Mutating an antibody Fv against a Rickettsia tRNA-binding domain

Target, the tRNA-binding domain of the Rickettsia bellii phenylalanine--tRNA ligase beta subunit: AADLQKFEVAYIVSTKPHPSADKLKICEVETKNGNLQIVCGASNARAGIKVVLANIGVEIPNGKFKIKESNIRGEKSCGMLCSEEELFLASESEGIIELPEDAVVGEPFT

Starting Fv: VH: QVQLVQSGAEVKKPGASVKVSCKAFGYTFTDYNIHWVRQAPGQGLEWVGWINPYEGVTRYAQKFQGRVTMTRDTSISTAYMELSRLRSDDTAVYYCARTDLYVVNGPLDYWGQGTMVTVSS VL: DIQMTQSPSSVSASVGDRVTIACQASQSINNYLNWYQQRPGKAPQLLIYKASTLQSGVPSRFSGSGSGTDFTLTINSLQPEDFATYYCQQSNYIQLTFGGGTKLEIK

Structure prediction before any mutation:
Amino acid sequence: AADLQKFEVAYIVSTKPHPSADKLKICEVETKNGNLQIVCGASNARAGIKVVLANIGVEIPNGKFKIKESNIRGEKSCGMLCSEEELFLASESEGIIELPEDAVVGEPFT
Amino acid sequence: QVQLVQSGAEVKKPGASVKVSCKAFGYTFTDYNIHWVRQAPGQGLEWVGWINPYEGVTRYAQKFQGRVTMTRDTSISTAYMELSRLRSDDTAVYYCARTDLYVVNGPLDYWGQGTMVTVSS
Amino acid sequence: DIQMTQSPSSVSASVGDRVTIACQASQSINNYLNWYQQRPGKAPQLLIYKASTLQSGVPSRFSGSGSGTDFTLTINSLQPEDFATYYCQQSNYIQLTFGGGTKLEIK
Repeated sequence: AADLQKFEVAYIVSTKPHPSADKLKICEVETKNGNLQIVCGASNARAGIKVVLANIGVEIPNGKFKIKESNIRGEKSCGMLCSEEELFLASESEGIIELPEDAVVGEPFT
Repeated sequence: QVQLVQSGAEVKKPGASVKVSCKAFGYTFTDYNIHWVRQAPGQGLEWVGWINPYEGVTRYAQKFQGRVTMTRDTSISTAYMELSRLRSDDTAVYYCARTDLYVVNGPLDYWGQGTMVTVSS
Repeated sequence: DIQMTQSPSSVSASVGDRVTIACQASQSINNYLNWYQQRPGKAPQLLIYKASTLQSGVPSRFSGSGSGTDFTLTINSLQPEDFATYYCQQSNYIQLTFGGGTKLEIK
């Protein structure tokens, strides 16, 4: 089973369209250590939701890769907003995990 | 040619509400957050909150929770701040200012001229 | 909330002097520290962002340094128009916070 405690509860503060990729959004994400820019392709990414963040260095169970700072079509991305499929919580998923409103930003995802 | 133009000075009695406007010129309104910052006479700067005009999402400083509402009308590139249950220590100049949504943790790069709100009995 | 402590609260200096203003955050803000100048009766104006980057049009006598919790604004060769109040402000966290200000007065 994946060690979900390595993933952080975070909050999408704002989004805007990626200037050069029409299915991507640039998200400003509130985290335990301040705001981050994260590029996300999920259709449900929007301001005001709580999400599951993989910070740089965290390993994604599905596909067994580590998150790095990346440049996605000219825009910096400093983490990943996870889906249930990526965390082995479902065999299929549509979009990123949306957590309940009472989830606490900055706490481990459990 | 970026400009933020605010509504005129207001004089209010304690217990009333005030609504200040901030009209944006010379840029794409929805590409920038609008912040509100106030300054009591002879005092420092105090952040009140902000609005994301693209999505309408807001965040307020804890001191103002329950008394402030920030809105916008994208069709006229205008942001609003309404402060209710006014008291004498709300007397201040209220500024709007913007941050670029495309700049990570960016600064308040342009400011409105300020709106003096005076609360007196 | 992140507390921003600015020192000194005021300073008297002469034209041509070098002035240094300090700003300390209660916890790390990385390099997301901005400096504003406010002349009497005017709105604040951005001077420096990301600790050390000068805003377009700001004279090179202004410089900023620091990271983490400790930051400095330096004005080299003070000019008459530099007598103003200076504020630091952190933007690493959603709840933006300002320092208390430093009033720079002519000696």

The site spanned target strand residues V13 to P17, E28, E30, N35 and Q37, with the loops around N33 and A47. The heavy chain covered most of it, while light CDR-L3 lay along target N33 to N35. Binder residues are marked heavy or light and numbered sequentially along each chain. All structures and binding outcomes were computed by a prediction model, not measured.

1. Heavy E55Y with light Y93L/I94Q gave a far poorer predicted binder. Heavy E55 had hydrogen-bonded to target T15 and the backbones of T15 and A47. Light Y93 had rested against target N33 and G34, and light I94 against V13 and E30. The mutant could not be placed reliably. Losing the glutamate's hydrogen bonds was a plausible cause, but no mutation was isolated. The starting Fv remained the parent sequence.

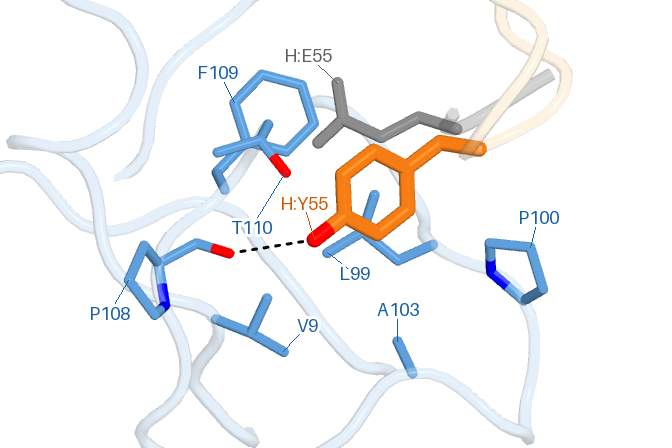
Heavy E55Y, with the old binder laid onto the new pose, the old side chain gray, the new one orange, and target residues including V9, L99 and F109 blue. Only one of the repeated predictions is pictured each time, with dashes for its possible hydrogen bonds; the discussion ignores those that don't recur across predictions.

2. With heavy G106S and light T53N/Y93F, the modelled interaction got weaker. Light F93 still lay against target N33 and G34, and the other two positions made no stable contact before or after. Light I94 gained contact with target N35, while heavy N105 lost its hydrogen bond to that residue's backbone. The cause was unresolved, and all three mutations were dropped.

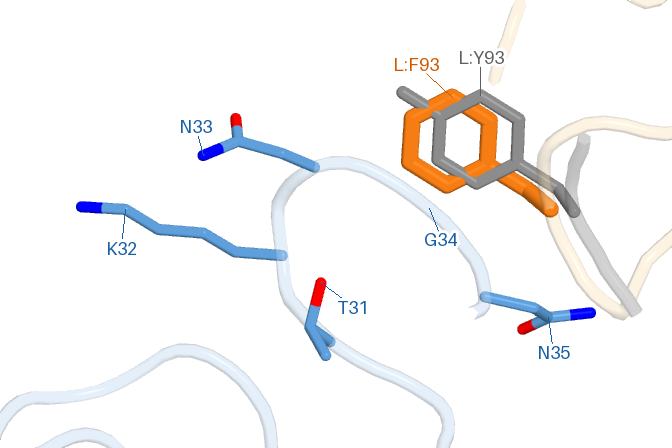
Light Y93F beside target T31 to N35.

3. Heavy R59L left predicted binding about the same and was not kept. Leucine gave up the salt bridge to target E30. Among other shifts, heavy E55 exchanged target A47 for S14, and the light I94 backbone bonded to target N35. The salt bridge appeared dispensable, or its loss was offset.

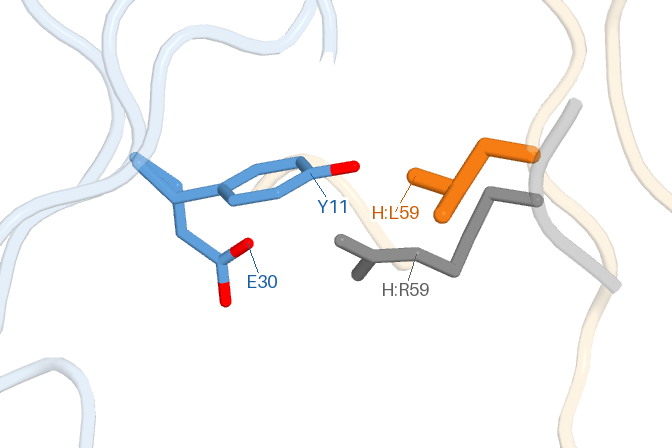
Heavy R59L with target Y11 and E30.

4. Heavy W50I made little difference to the modelled interaction. The tryptophan had covered target V13, which the smaller isoleucine no longer reached. New hydrogen bonds from heavy T30 and a salt bridge from heavy D31, all to target K16, may have compensated. The parent sequence stood.

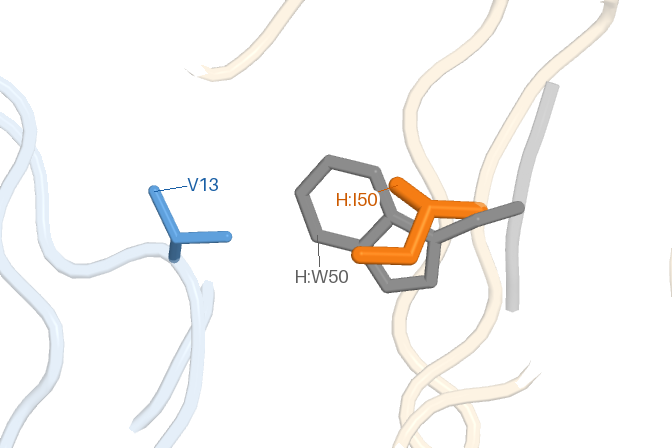
Heavy W50I with target V13.

5. Heavy N105R made the modelled interaction much weaker and was discarded. This CDR-H3 asparagine had hydrogen-bonded to both the side chain and backbone of target N35. With arginine, no dependable binding arrangement emerged. A long, charged side chain probably fitted badly where a short amide had sat.

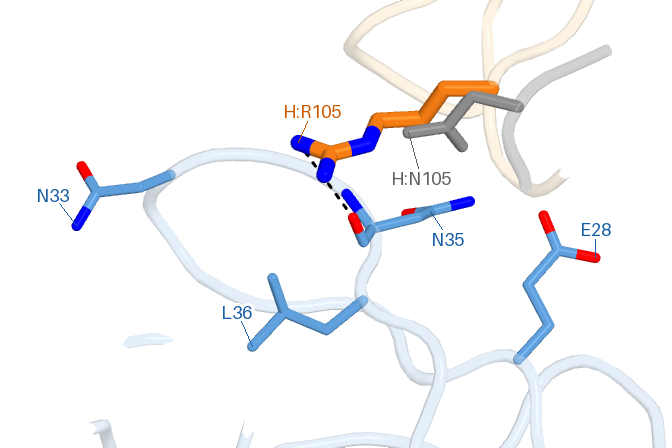
Heavy N105R near target E28, N33, N35 and L36.

6. Heavy N33F with light Y93F/Q95S produced a better predicted binder, which became the parent sequence. Heavy N33 had grazed target E28, and phenylalanine also brushed V13 and S14. Light F93 stayed against target N33 and G34, and light position 95 still had no regular partner. Elsewhere, the heavy T30 backbone bonded to target K16, heavy D31 formed a salt bridge with that lysine, and heavy N52 bonded to the target V13 backbone. The heavy loops may have settled more favorably, though no single mutation could be credited.

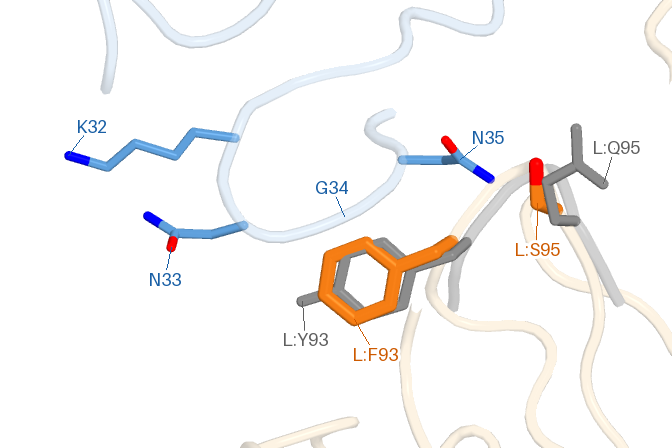
Light Y93F/Q95S with target K32 to N35.

7. Light F93W strengthened the modelled interaction and was carried forward. Phenylalanine had touched only target N33 and G34. Tryptophan extended this to K32 and hydrogen-bonded to the target T31 backbone. Its broader ring and NH donor probably suited the loop's exposed backbone. The gain came even though heavy N105 lost its bond to target N35 and light I94 left target V13 and E30.

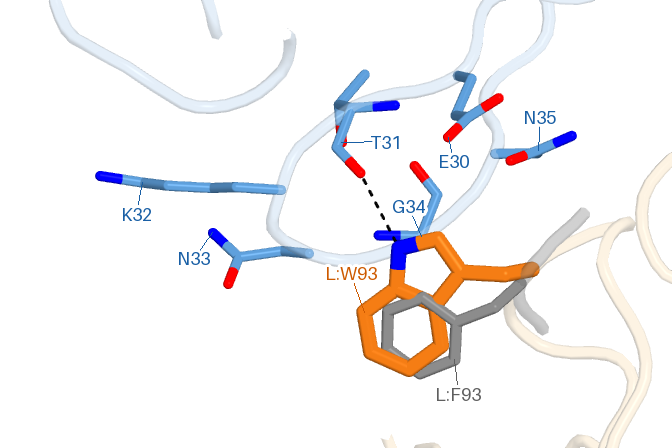
Light F93W beside target E30 to N35.

8. Heavy V104I was probably a poorer predicted binder, so valine stayed. Valine had nestled among target E28, N35, L36 and Q37, whereas isoleucine kept only E28 and Q37. Light I94 also lost touch with target N35. The extra carbon may have been too much for a snug site.

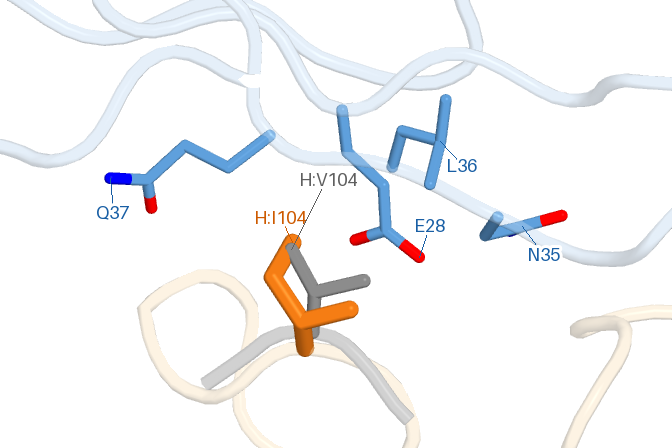
Heavy V104I among target E28, N35, L36 and Q37.

9. After light N31I, predicted binding was essentially unchanged. Neither side chain at this CDR-L1 position engaged the target consistently. Contacts of heavy L101 with target S14 and light I94 with target N35 lapsed at no evident cost. The mutation was not retained.

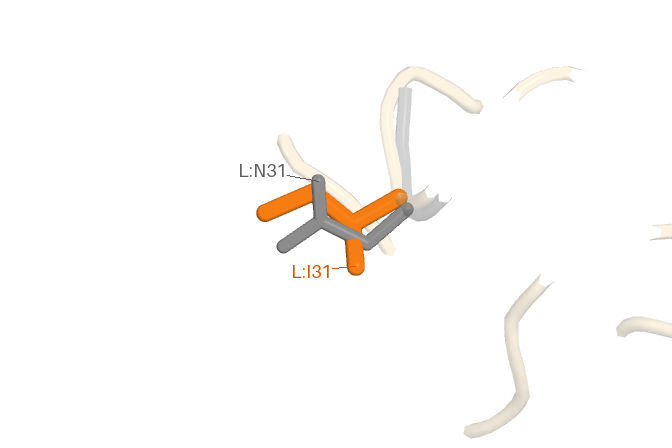
Light N31I, with no target residue close enough to draw.

10. Heavy D31Q with light W93T/I94Y weakened the modelled interaction sharply. The set removed the charge paired with target K16, the ring spanning target T31 to G34, and the isoleucine against target N35. The mutant's position on the target was uncertain, and any of the three could have contributed. None was kept.

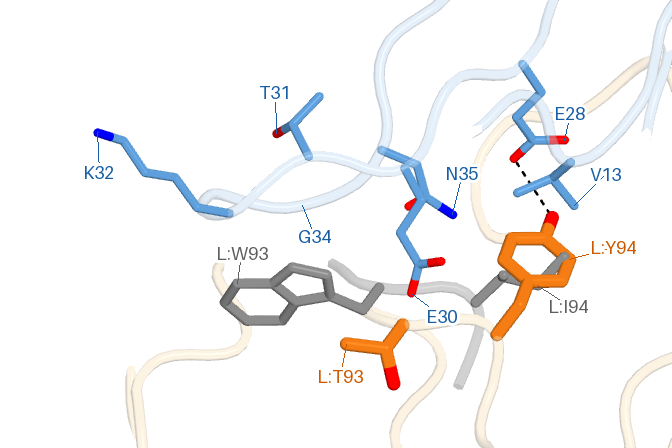
Light W93T/I94Y with target residues including V13, E30, T31 and N35.

11. Light I94K yielded a poorer predicted binder and was dropped. Lysine traded isoleucine's contact with target N35 for a salt bridge to target E28, and neighboring light W93 lost contact with target K32. The new charge pair apparently did not repay the disturbed packing along the loop.

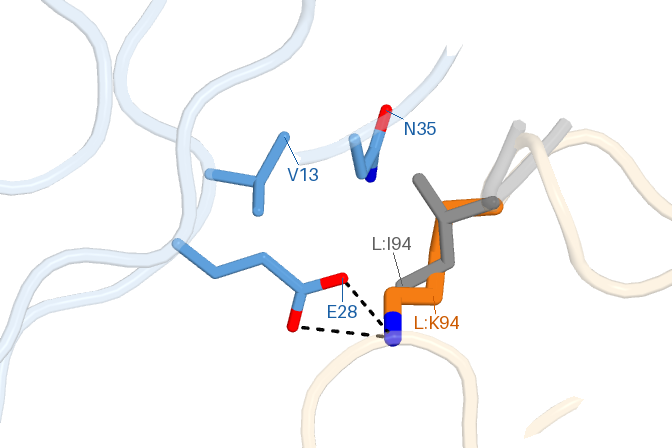
Light I94K with target V13, E28 and N35.

12. The modelled interaction held level with heavy Y102L. Leucine leaned on target K16 as tyrosine had, and heavy E55 picked up target S14. Nonpolar contact with the lysine seemed sufficient without an aromatic ring. The parent sequence kept tyrosine.

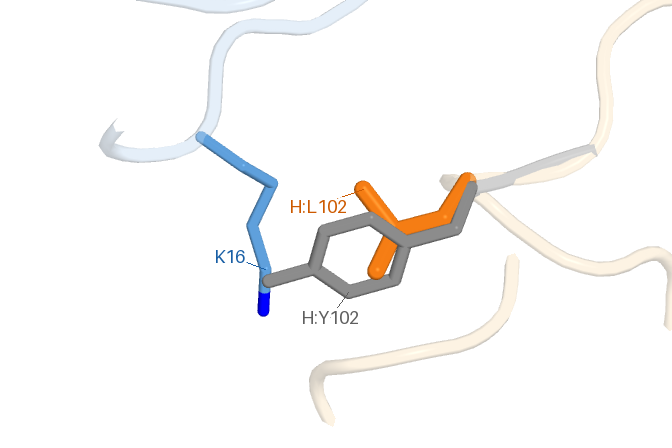
Heavy Y102L with target K16.

13. Light N92A was a much poorer predicted binder and was set aside. The asparagine side chain had hydrogen-bonded to the target N33 backbone, while its own backbone paired with that of target N35. Alanine could in principle keep the backbone pairing, yet the complex had no reliable geometry, suggesting that the amide helped hold CDR-L3 in register.

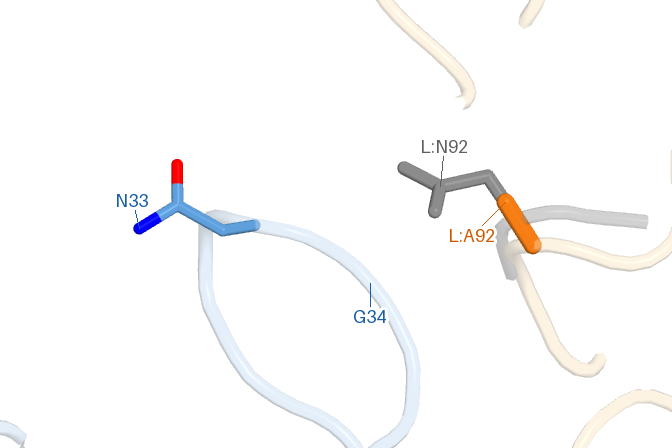
Light N92A with target N33 and G34.

14. With heavy P53L, the modelled interaction got stronger, and the mutation joined the parent sequence. Neither proline nor leucine made lasting contact with the target, so contacts did not explain the gain. Replacing proline may have relaxed the CDR-H2 backbone between interface residues heavy N52 and Y54.

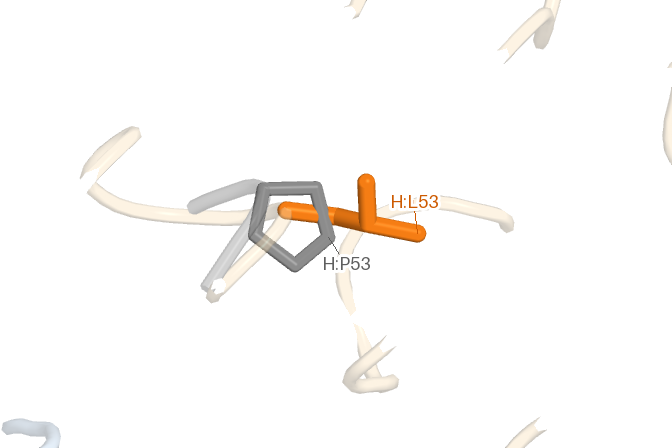
Heavy P53L, with no target residue near enough to show.

15. Light W93Y gave a poorer predicted binder, and tryptophan was retained. Tyrosine still covered target N33 and G34 but lost K32 and the T31 backbone bond. Heavy F33, Y102 and N105 gained contacts with target V13, P17 and N35 respectively, without making up the difference. As in step 7, tryptophan's reach and donor placement seemed to matter beyond aromaticity alone.

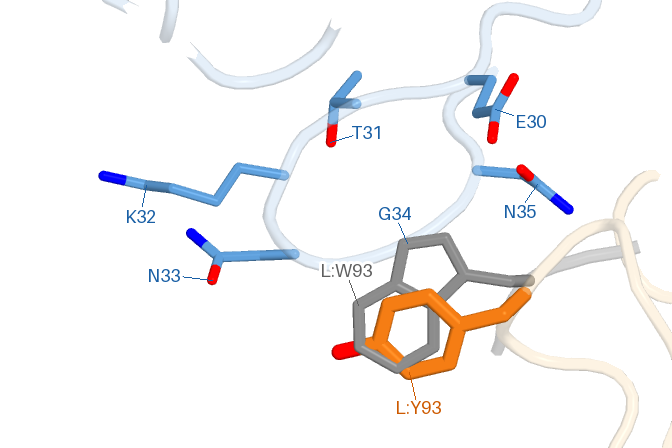
Light W93Y beside target E30 to N35.

16. Heavy V104G left the modelled interaction far weaker and was not adopted. Glycine lost valine's contacts with target E28, N35, L36 and Q37, and a new bond from the heavy Y102 backbone to target K16 did not rescue it. Together with step 8, this suggested a site sized for valine, though glycine may also have loosened CDR-H3.

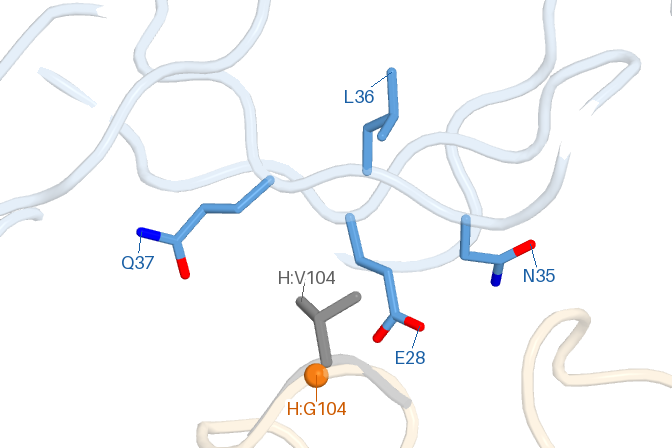
Heavy V104G among target E28, N35, L36 and Q37.

The best design came from step 14 and was a far better predicted binder than the starting Fv, with a confidently modelled interface. It carried heavy N33F/P53L and light Y93W/Q95S.

Final Fv: VH: QVQLVQSGAEVKKPGASVKVSCKAFGYTFTDYFIHWVRQAPGQGLEWVGWINLYEGVTRYAQKFQGRVTMTRDTSISTAYMELSRLRSDDTAVYYCARTDLYVVNGPLDYWGQGTMVTVSS VL: DIQMTQSPSSVSASVGDRVTIACQASQSINNYLNWYQQRPGKAPQLLIYKASTLQSGVPSRFSGSGSGTDFTLTINSLQPEDFATYYCQQSNWISLTFGGGTKLEIK

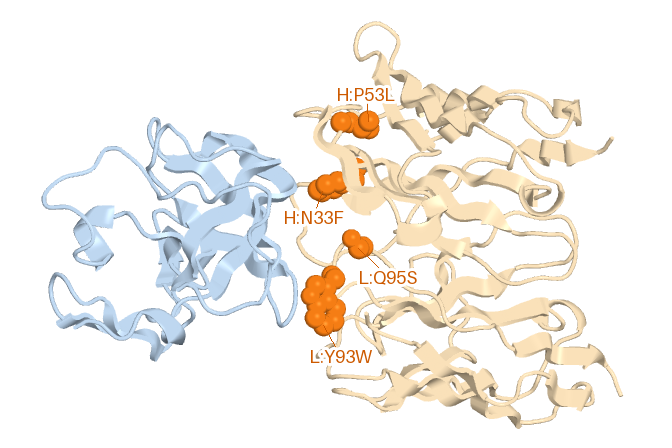
The whole final complex, with the target pale blue, the binder pale orange and side chains that differ from the start as orange spheres.

The predictions favored a binder that gripped the backbone of target T31 to N35, using an asparagine amide at light 92 and tryptophan, ahead of phenylalanine or tyrosine, at light 93. Beside this, they favored a compact, branched valine at heavy 104 against target E28, N35, L36 and Q37. Across the site, heavy T30 and the acidic D31 engaged target K16, heavy N52 bonded to target V13, and heavy E55 to target T15 and A47, though none was tested alone. Leucine at heavy 53 and the set containing heavy F33 and light S95 were favored too, possibly through loop shape.

Predicted binding tolerated aliphatic replacements for heavy W50, R59 and Y102, each tried singly. It suffered from alanine at light 92, glycine and probably isoleucine at heavy 104, and long positive side chains at heavy 105 or light 94. Overall, the predictions favored close fit and hydrogen bonds to the target backbone over salt bridges to target E28 or E30.